Our target is an ASCH domain-containing protein: MTPQEMWNIYKQINPSIGDEIDAWAFGVEADLLADLVLRGEKTATASAYDLYTVEDEPLPQEGTFDVILDSQNQAVCIVEITKVSVQPFHQVSVDHAFKEGEGDKSLAYWRQVHEEFFTEWLEEAGLTFTPDSKVVLEEFRKVYPL

Our starting binder is an antibody Fv: VH: DVQLQESGPSLVKPSQTLSLTCSVTGDEKKIFRLSWIRKFPGNRLEYMGYVEAQRKPYYNPSLKSRISITRDTSKNQYYLDLNSVTTEDTATYYCANPLNNYWGQGTLVTVSA VL: DIVLTQSPATLSVTPGNSVSLSCRASQSIPRNLHWYQQKSHESPRLLIKAASELVSGIPSRFSGSGSGTDFTLSINSVETEDFGMYFCQQNQGSLRTFGGGTKLEIK

A model of the two together, with the target as the first chain:
Amino acid sequence: MTPQEMWNIYKQINPSIGDEIDAWAFGVEADLLADLVLRGEKTATASAYDLYTVEDEPLPQEGTFDVILDSQNQAVCIVEITKVSVQPFHQVSVDHAFKEGEGDKSLAYWRQVHEEFFTEWLEEAGLTFTPDSKVVLEEFRKVYPL
Amino acid sequence: DVQLQESGPSLVKPSQTLSLTCSVTGDEKKIFRLSWIRKFPGNRLEYMGYVEAQRKPYYNPSLKSRISITRDTSKNQYYLDLNSVTTEDTATYYCANPLNNYWGQGTLVTVSA
Amino acid sequence: DIVLTQSPATLSVTPGNSVSLSCRASQSIPRNLHWYQQKSHESPRLLIKAASELVSGIPSRFSGSGSGTDFTLSINSVETEDFGMYFCQQNQGSLRTFGGGTKLEIK
Repeated sequence: MTPQEMWNIYKQINPSIGDEIDAWAFGVEADLLADLVLRGEKTATASAYDLYTVEDEPLPQEGTFDVILDSQNQAVCIVEITKVSVQPFHQVSVDHAFKEGEGDKSLAYWRQVHEEFFTEWLEEAGLTFTPDSKVVLEEFRKVYPL
Repeated sequence: DVQLQESGPSLVKPSQTLSLTCSVTGDEKKIFRLSWIRKFPGNRLEYMGYVEAQRKPYYNPSLKSRISITRDTSKNQYYLDLNSVTTEDTATYYCANPLNNYWGQGTLVTVSA
Repeated sequence: DIVLTQSPATLSVTPGNSVSLSCRASQSIPRNLHWYQQKSHESPRLLIKAASELVSGIPSRFSGSGSGTDFTLSINSVETEDFGMYFCQQNQGSLRTFGGGTKLEIK
């Protein structure tokens, strides 16, 4: 199913969504993480704040809808963004790590994995990751399939 | 400064794959998102897609499964593959980081029997 | 898709006069609208980002305004090097889109 096909189906259920489709796949483990979202085990994600600002990209906005894609760019589900916050990496909470649903859901696991990703991704952009580096935290809920 | 340069064939036959390379030189660490944009005859621009660090590449849905954008950071190169081309794919192809005003010179690709 | 509609399609102006170019979005895109110039046989050049931020090195006779759905590029006292195509582009959604362009030509 394409993102457009899934969006059109969901728009019949929720006519208030617009015509712009925000569709994306997770940068690592795209199939696994999309399945966790589909099953309701993953209700949050994190991204590097600095990569939004150097490109003049808008931050995610509460109340918007995203199509989550698999590794083949096929639509898996639609989520509604329910909360967006920006904070230093070292301040990310145990509650957020649990909502990310990854591994054993612990803060220690979350920090280890995300420190590795953010270090690599910021370095590719000529930036340096530190515990003070800001992250964009999103919370969301799956709205389709019902 | 950063310089972008497209390279690849100027003529491709229908049903073949169009393959282009974007080479990044200079201060290549300033390129963290690379986009492919094409200009059709008649001055219409189309944003084809982009690759970035945090997510898988994004592709314009109008290109469906025909498009692939990849990178090799060890070579500072980015690639565009467009499968099953038709004469409607005749355009000037740019690699770019548009919001930092880095553009290649563009390469005209003609799709013709 | 967010459709950007540029008007007029062609604008004829005598050098020294001022002009305004319109870009309208099919849905709200706050200030996520950017303006490019493209002269014949050249790559596009960024003029204005985020609706109104003049890019370094662009002459101050260029300015941008608007938010939401209605955006304007203004050129005070058009110079002969200003003739060419002008495009708006949005990055609100995952799919980036361009407007159809306005051709600025000598009257």

The site is largely acidic. Target Glu55 and Glu57 face VH Arg33, a strand around target Trp24 meets CDR-H2 and CDR-L3, and target Leu51 and Trp121 offer a hydrophobic patch. From here on, antibody residues carry VH or VL, and unmarked residues are the target's. Numbering runs sequentially along each chain. Every structure and change in binding is computed rather than measured. Each candidate is built on the best design so far, which we call the reference.

Relative to the starting design, VH p.Arg33Gly makes the predicted interaction weaker. The arginine lies against Glu55 and forms a salt bridge with Glu57. Glycine can do neither, which may be why this candidate has no reliable placement on the target.

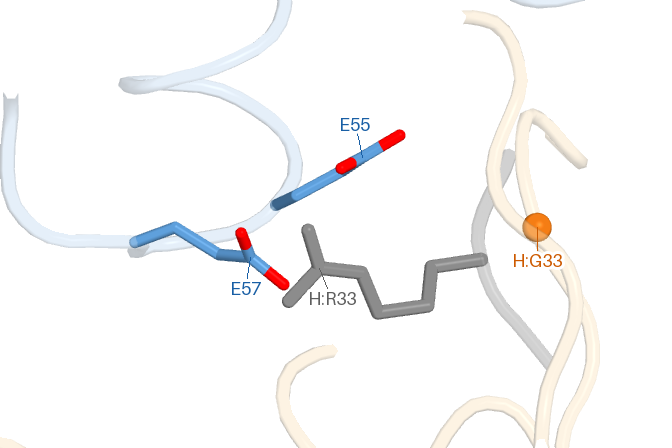
VH p.Arg33Gly beside Glu55 and Glu57, with the old side chain gray, the new residue orange and target residues blue. Each close-up shows one of several predicted models, with close polar atoms joined by dashes; some don't hold up in repeat predictions, and the text doesn't count them.

Next we pair VH p.Phe32Asp with VH p.Leu99Asp, and the predicted outcome is a decline. VH Phe32 rests on Val54, Glu55 and Ala125, while VH Leu99 grazes Glu55 and Asp56. With the aspartates, the pose becomes uncertain. Repulsion between acids is plausible, though we cannot apportion the blame.

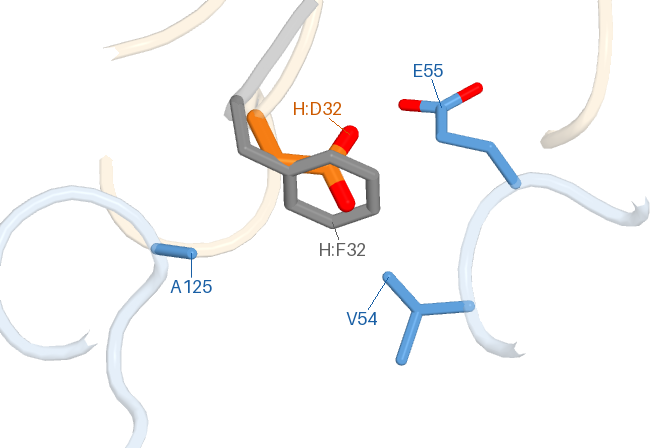
VH p.Phe32Asp, laid onto the reference pose near Val54, Glu55 and Ala125.

The VH p.Glu52Lys mutation hurts predicted binding. The glutamate has no stable target contact, yet the lysine candidate cannot be placed with confidence. Lost contacts don't explain this one.

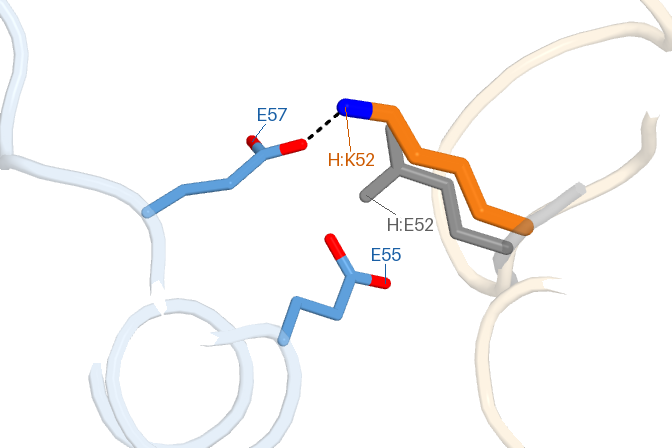
VH p.Glu52Lys with Glu55 and Glu57.

Compared with the reference, VL p.Arg96Asp weakens the modelled interaction. The arginine makes a salt bridge with Glu57, and the candidate has no dependable pose. Reversing the charge presumably turns attraction into repulsion.

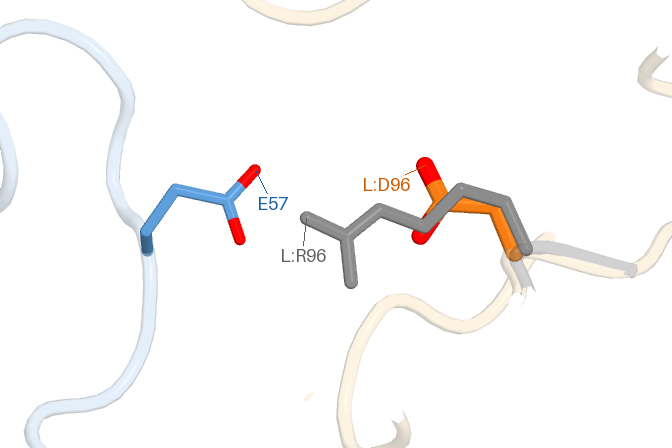
VL p.Arg96Asp, laid onto the reference pose beside Glu57.

Now take VH p.Lys56Arg, where the predicted outcome is essentially no change. Both long, positive side chains lean on Ala25 and Ala30. The arginine adds a backbone hydrogen bond with Ala25, and Glu55 trades packing with VH Arg33 for a hydrogen bond with VH Asn100. Our reference is still the starting design.

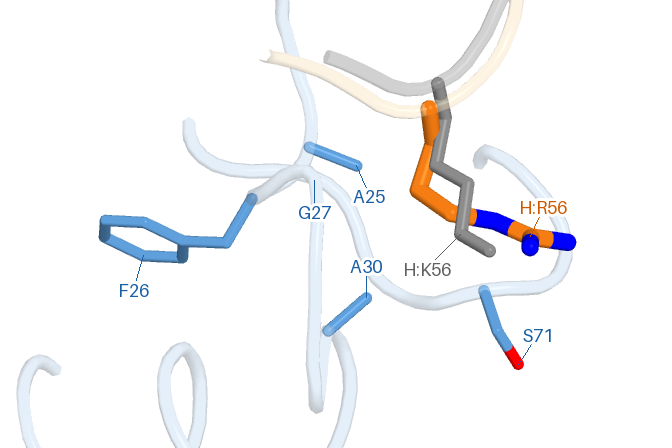
VH p.Lys56Arg near Ala25, Phe26, Gly27 and Ala30.

The VH p.Pro57Thr mutation helps predicted binding. Either residue only brushes Asn73, and hydrogen bonds to Trp121, Glu20 and Ala23 disappear elsewhere, so the contacts offer no clear reason. Perhaps it helps that threonine, unlike proline, has a backbone NH and more freedom to adopt a strand shape. This candidate becomes the reference.

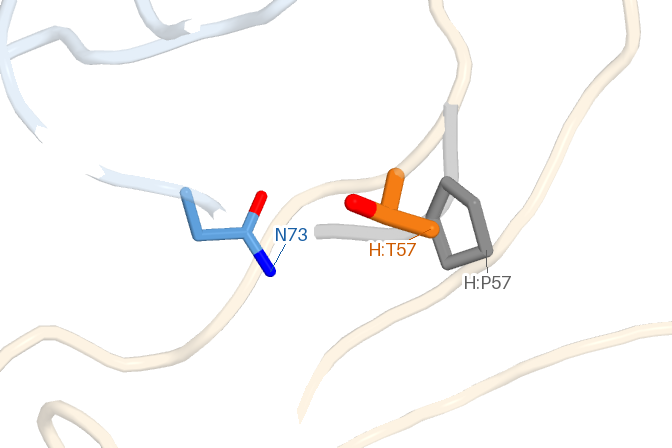
VH p.Pro57Thr beside Asn73.

Against that reference, combining p.Phe32Leu, p.Arg55Tyr, p.Lys56Gly and p.Asn97Ser, all in VH, makes the predicted interaction far weaker. Beforehand, VH Phe32 and VH Asn97 engage Glu55, VH Arg55 lies on Trp24 and pairs with Glu138, and VH Lys56 bonds to the Ala25 backbone. Afterwards, no trustworthy pose emerges. Disturbing both regions at once may be too much, but no single mutation is isolated.

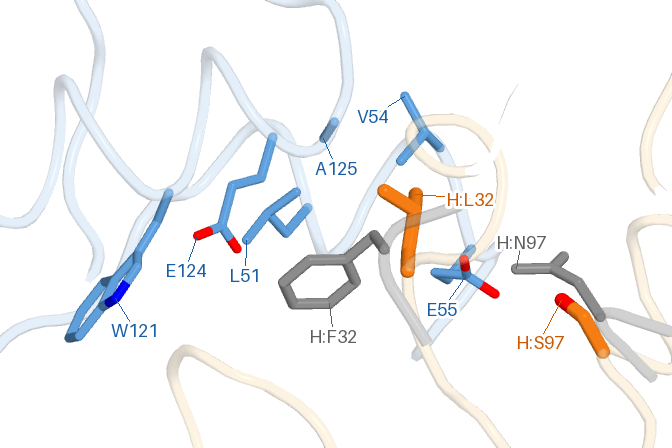
VH p.Phe32Leu and VH p.Asn97Ser among Leu51, Val54, Glu55 and Ala125.

We turn to VH p.Tyr58Gly, and the predicted outcome is a steep decline. The tyrosine sits against Ala23, and without it the antibody's placement is unresolved. Glycine removes the ring and probably loosens the backbone facing the target strand.

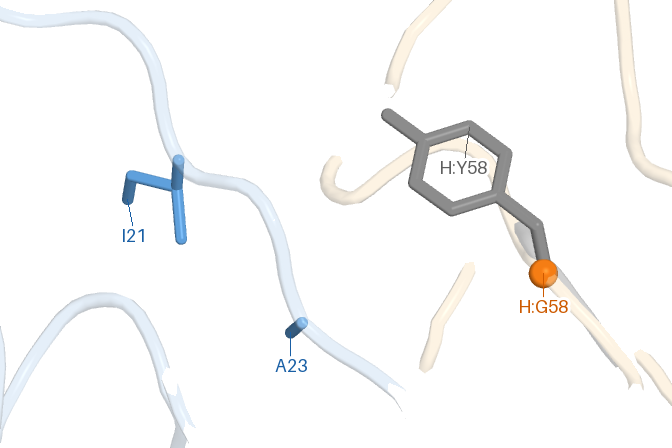
VH p.Tyr58Gly near Ile21 and Ala23.

Together, VH p.Arg55Gly, VL p.Gln92Tyr, VL p.Gly93Arg and VL p.Ser94Arg help predicted binding. VH Gly55 gives up the contacts with Trp24 and Glu138, and VL Tyr92, like the glutamine, only skims Pro58 and Gln61. VL Arg93 forms salt bridges with Glu20 and Asp22, where glycine hardly reached the target. VL Arg94 loses the serine's hydrogen bonding to Asp22 but pairs with Asp66.

Meanwhile, VH Lys56 and VH Tyr58 settle on Trp24, and VH Thr57 bonds backbone to backbone with Ala25. Charge complementarity is a tempting explanation, but the gain belongs to the whole set, which we carry forward.

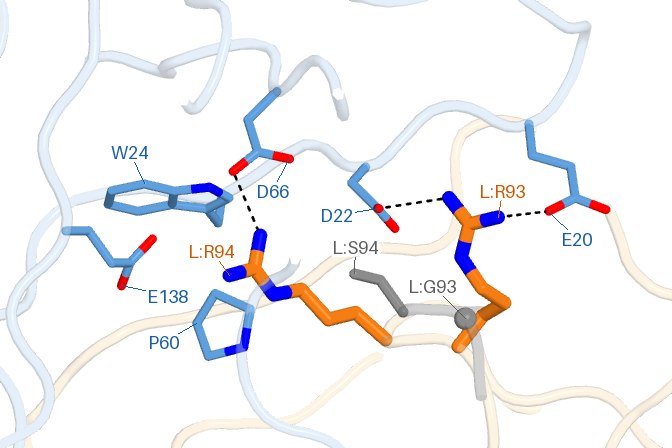
VL p.Ser94Arg and VL p.Gly93Arg with Glu20, Asp22, Trp24, Asp66 and Glu138.

Relative to this reference, VH p.Gly55His leaves the predicted interaction about as strong. Glycine scarcely meets Phe26 and Gly27, whereas histidine rests on Gly27 and Trp121. The extra contact brings no evident benefit, so glycine stays.

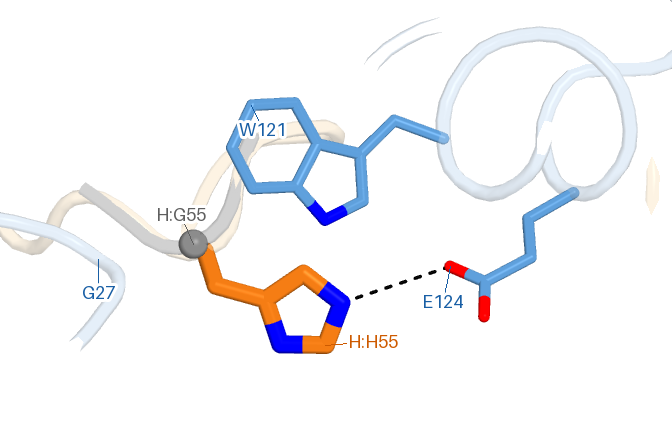
VH p.Gly55His near Gly27, Trp121 and Glu124.

With VL p.Arg96Phe, the outcome is a large decline in predicted binding. The salt bridge with Glu57 gives way to a glancing contact, and VL Arg93 loses its bridge with Asp22. Since both an acid and an aromatic ring fare worse here, the positive charge probably matters.

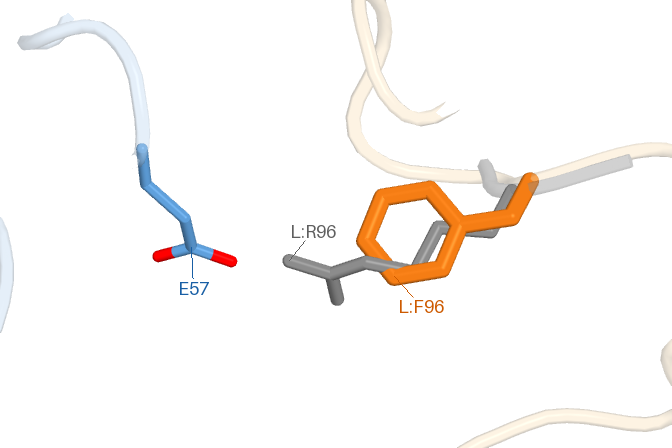
VL p.Arg96Phe beside Glu57.

The VH p.Thr57Ser mutation is roughly neutral for predicted binding. Both residues make the backbone hydrogen bond with Ala25, which suggests that the main chain matters more here than threonine's methyl group. We keep threonine.

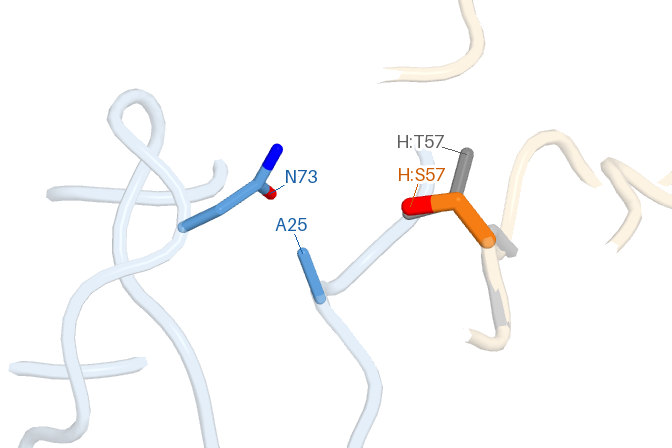
VH p.Thr57Ser with Ala25 and Asn73.

Compared with the reference, VH p.Gln54Asp makes the predicted interaction far stronger. Glutamine contacts Ser47, Leu51 and Trp121 and hydrogen-bonds to the Ala48 backbone. The shorter aspartate lies against Leu51 and Phe117. Elsewhere, VH Phe32 reaches Leu127, VH Arg33 bonds to the Leu51 backbone, and VH Tyr59 pairs its backbone with Ala23, although VH Arg71 loses its salt bridge with Glu124.

An acid is no obvious match for this hydrophobic patch, so the benefit may come from a smaller residue letting its neighbours seat better. This is our new reference.

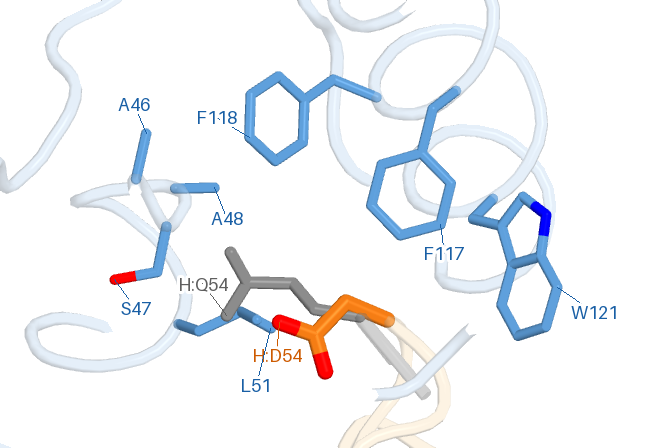
VH p.Gln54Asp among Ser47, Ala48, Leu51, Phe117 and Trp121.

We now combine VH p.Ala53Val with VH p.Leu99Ala, and the predicted outcome is an improvement. VH Val53, like the alanine, only brushes Leu51, Trp121 and Ala125, and VH Ala99 keeps the leucine's contact with Glu55. Around them, VH Arg33 and VH Glu52 close onto Leu51 as VH Asp54 leaves it, and VH Arg33 exchanges its Glu57 salt bridge for packing. The gain may reflect this repacking, with neither mutation separately credited. Both go forward.

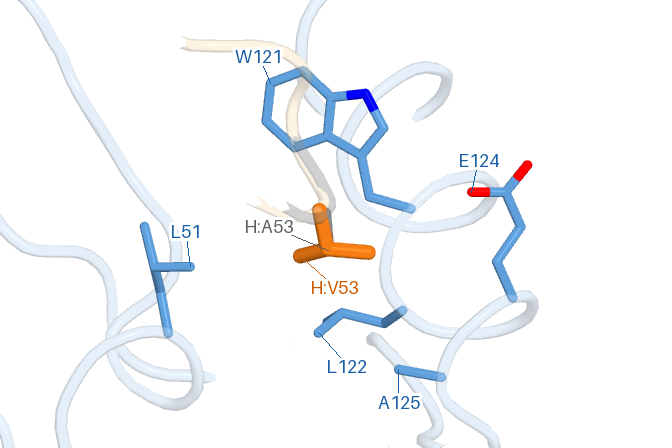
VH p.Ala53Val near Leu51, Trp121, Leu122 and Ala125.

The set VH p.Glu52Asp, VH p.Asp54Gln, VH p.Asn97Pro and VL p.Arg94Asn hurts predicted binding badly, and the antibody adopts a different pose. VH Asp52 loses touch with Leu51, and VH Gln54 meets Gly27 and Ser47 instead of Trp121. VH Pro97 lacks the hydrogen bond to Glu55, and VL Asn94 lacks the salt bridges with Asp66 and Glu138. Restoring glutamine undoes an earlier gain, but with the whole pose shifting, its share is unknown.

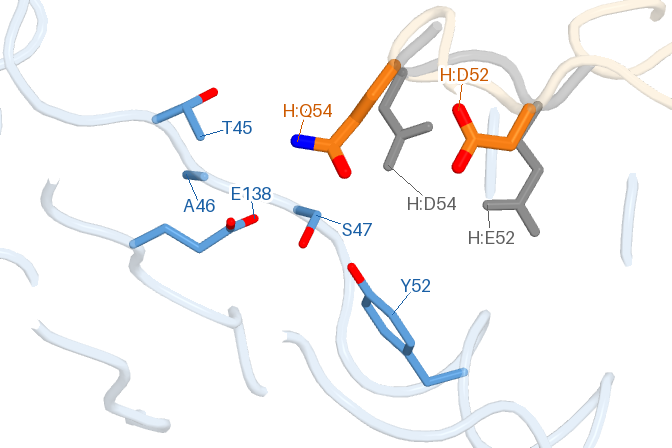
VH p.Asp54Gln and VH p.Glu52Asp near Ser47, Tyr52 and Glu138, with the reference laid onto the candidate's pose.

Relative to the reference, VH p.Tyr59Arg makes the predicted interaction weaker. Arginine still lies on Leu69 and Asn73 and adds a hydrogen bond to Asn73, but the backbone pairing with Ala23 goes. So do some VL contacts with Glu20 and Asp22. These losses seem to outweigh new hydrogen bonds elsewhere to Gln74 and Asp56, and tyrosine stays.

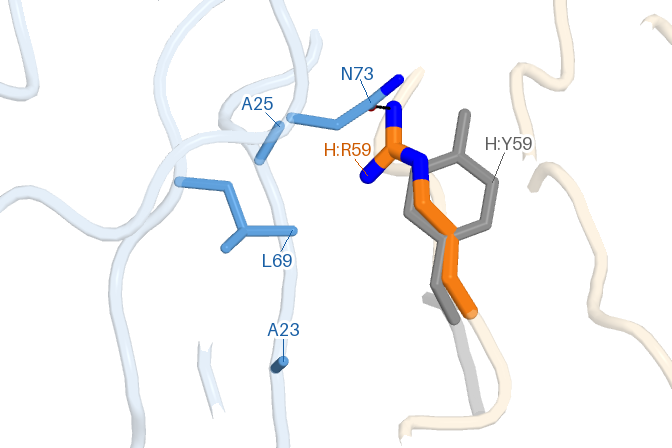
VH p.Tyr59Arg with Ala23, Ala25, Leu69 and Asn73.

The best design overall therefore carries p.Ala53Val, p.Gln54Asp, p.Arg55Gly, p.Pro57Thr and p.Leu99Ala in VH, with p.Gln92Tyr, p.Gly93Arg and p.Ser94Arg in VL. Its interface is modelled with confidence, and it is predicted to bind far better than the start.

Here is its sequence: VH: DVQLQESGPSLVKPSQTLSLTCSVTGDEKKIFRLSWIRKFPGNRLEYMGYVEVDGKTYYNPSLKSRISITRDTSKNQYYLDLNSVTTEDTATYYCANPANNYWGQGTLVTVSA VL: DIVLTQSPATLSVTPGNSVSLSCRASQSIPRNLHWYQQKSHESPRLLIKAASELVSGIPSRFSGSGSGTDFTLSINSVETEDFGMYFCQQNYRRLRTFGGGTKLEIK

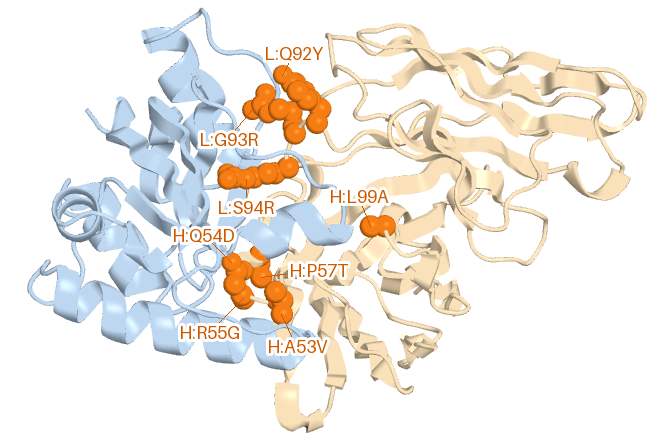
The whole final complex, with the target pale blue, the binder pale orange and side chains that differ from the start as orange spheres.

So what does this target want? The predictions favor well-placed positive charge: VH Arg33 and VL Arg96 at Glu55 and Glu57, and, as part of a group of mutations, VL Arg93 and VL Arg94 at Asp22, Asp66 and Glu138. They favor a CDR-H2 backbone that pairs with Ala23 and Ala25, with threonine or serine at VH position 57, followed by the aromatic VH Tyr58 and VH Tyr59.

Near Leu51 and Trp121, they strongly prefer aspartate to glutamine at VH position 54, and they favor VH Val53 together with a small VH Ala99 at Glu55. The ring of VH Phe32 and the amide of VH Asn97 also hold Glu55, though neither is tested alone. There is latitude for glycine or histidine at VH position 55, and lysine or arginine at VH position 56.

The predictions argue against removing the charge of VH Arg33 or VL Arg96, giving up those CDR-H2 tyrosines, or placing acids at VH positions 32 and 99 together. They also disfavor lysine at VH position 52 and arginine at VH position 59: even on this acidic surface, the value of a positive charge depends on where it sits.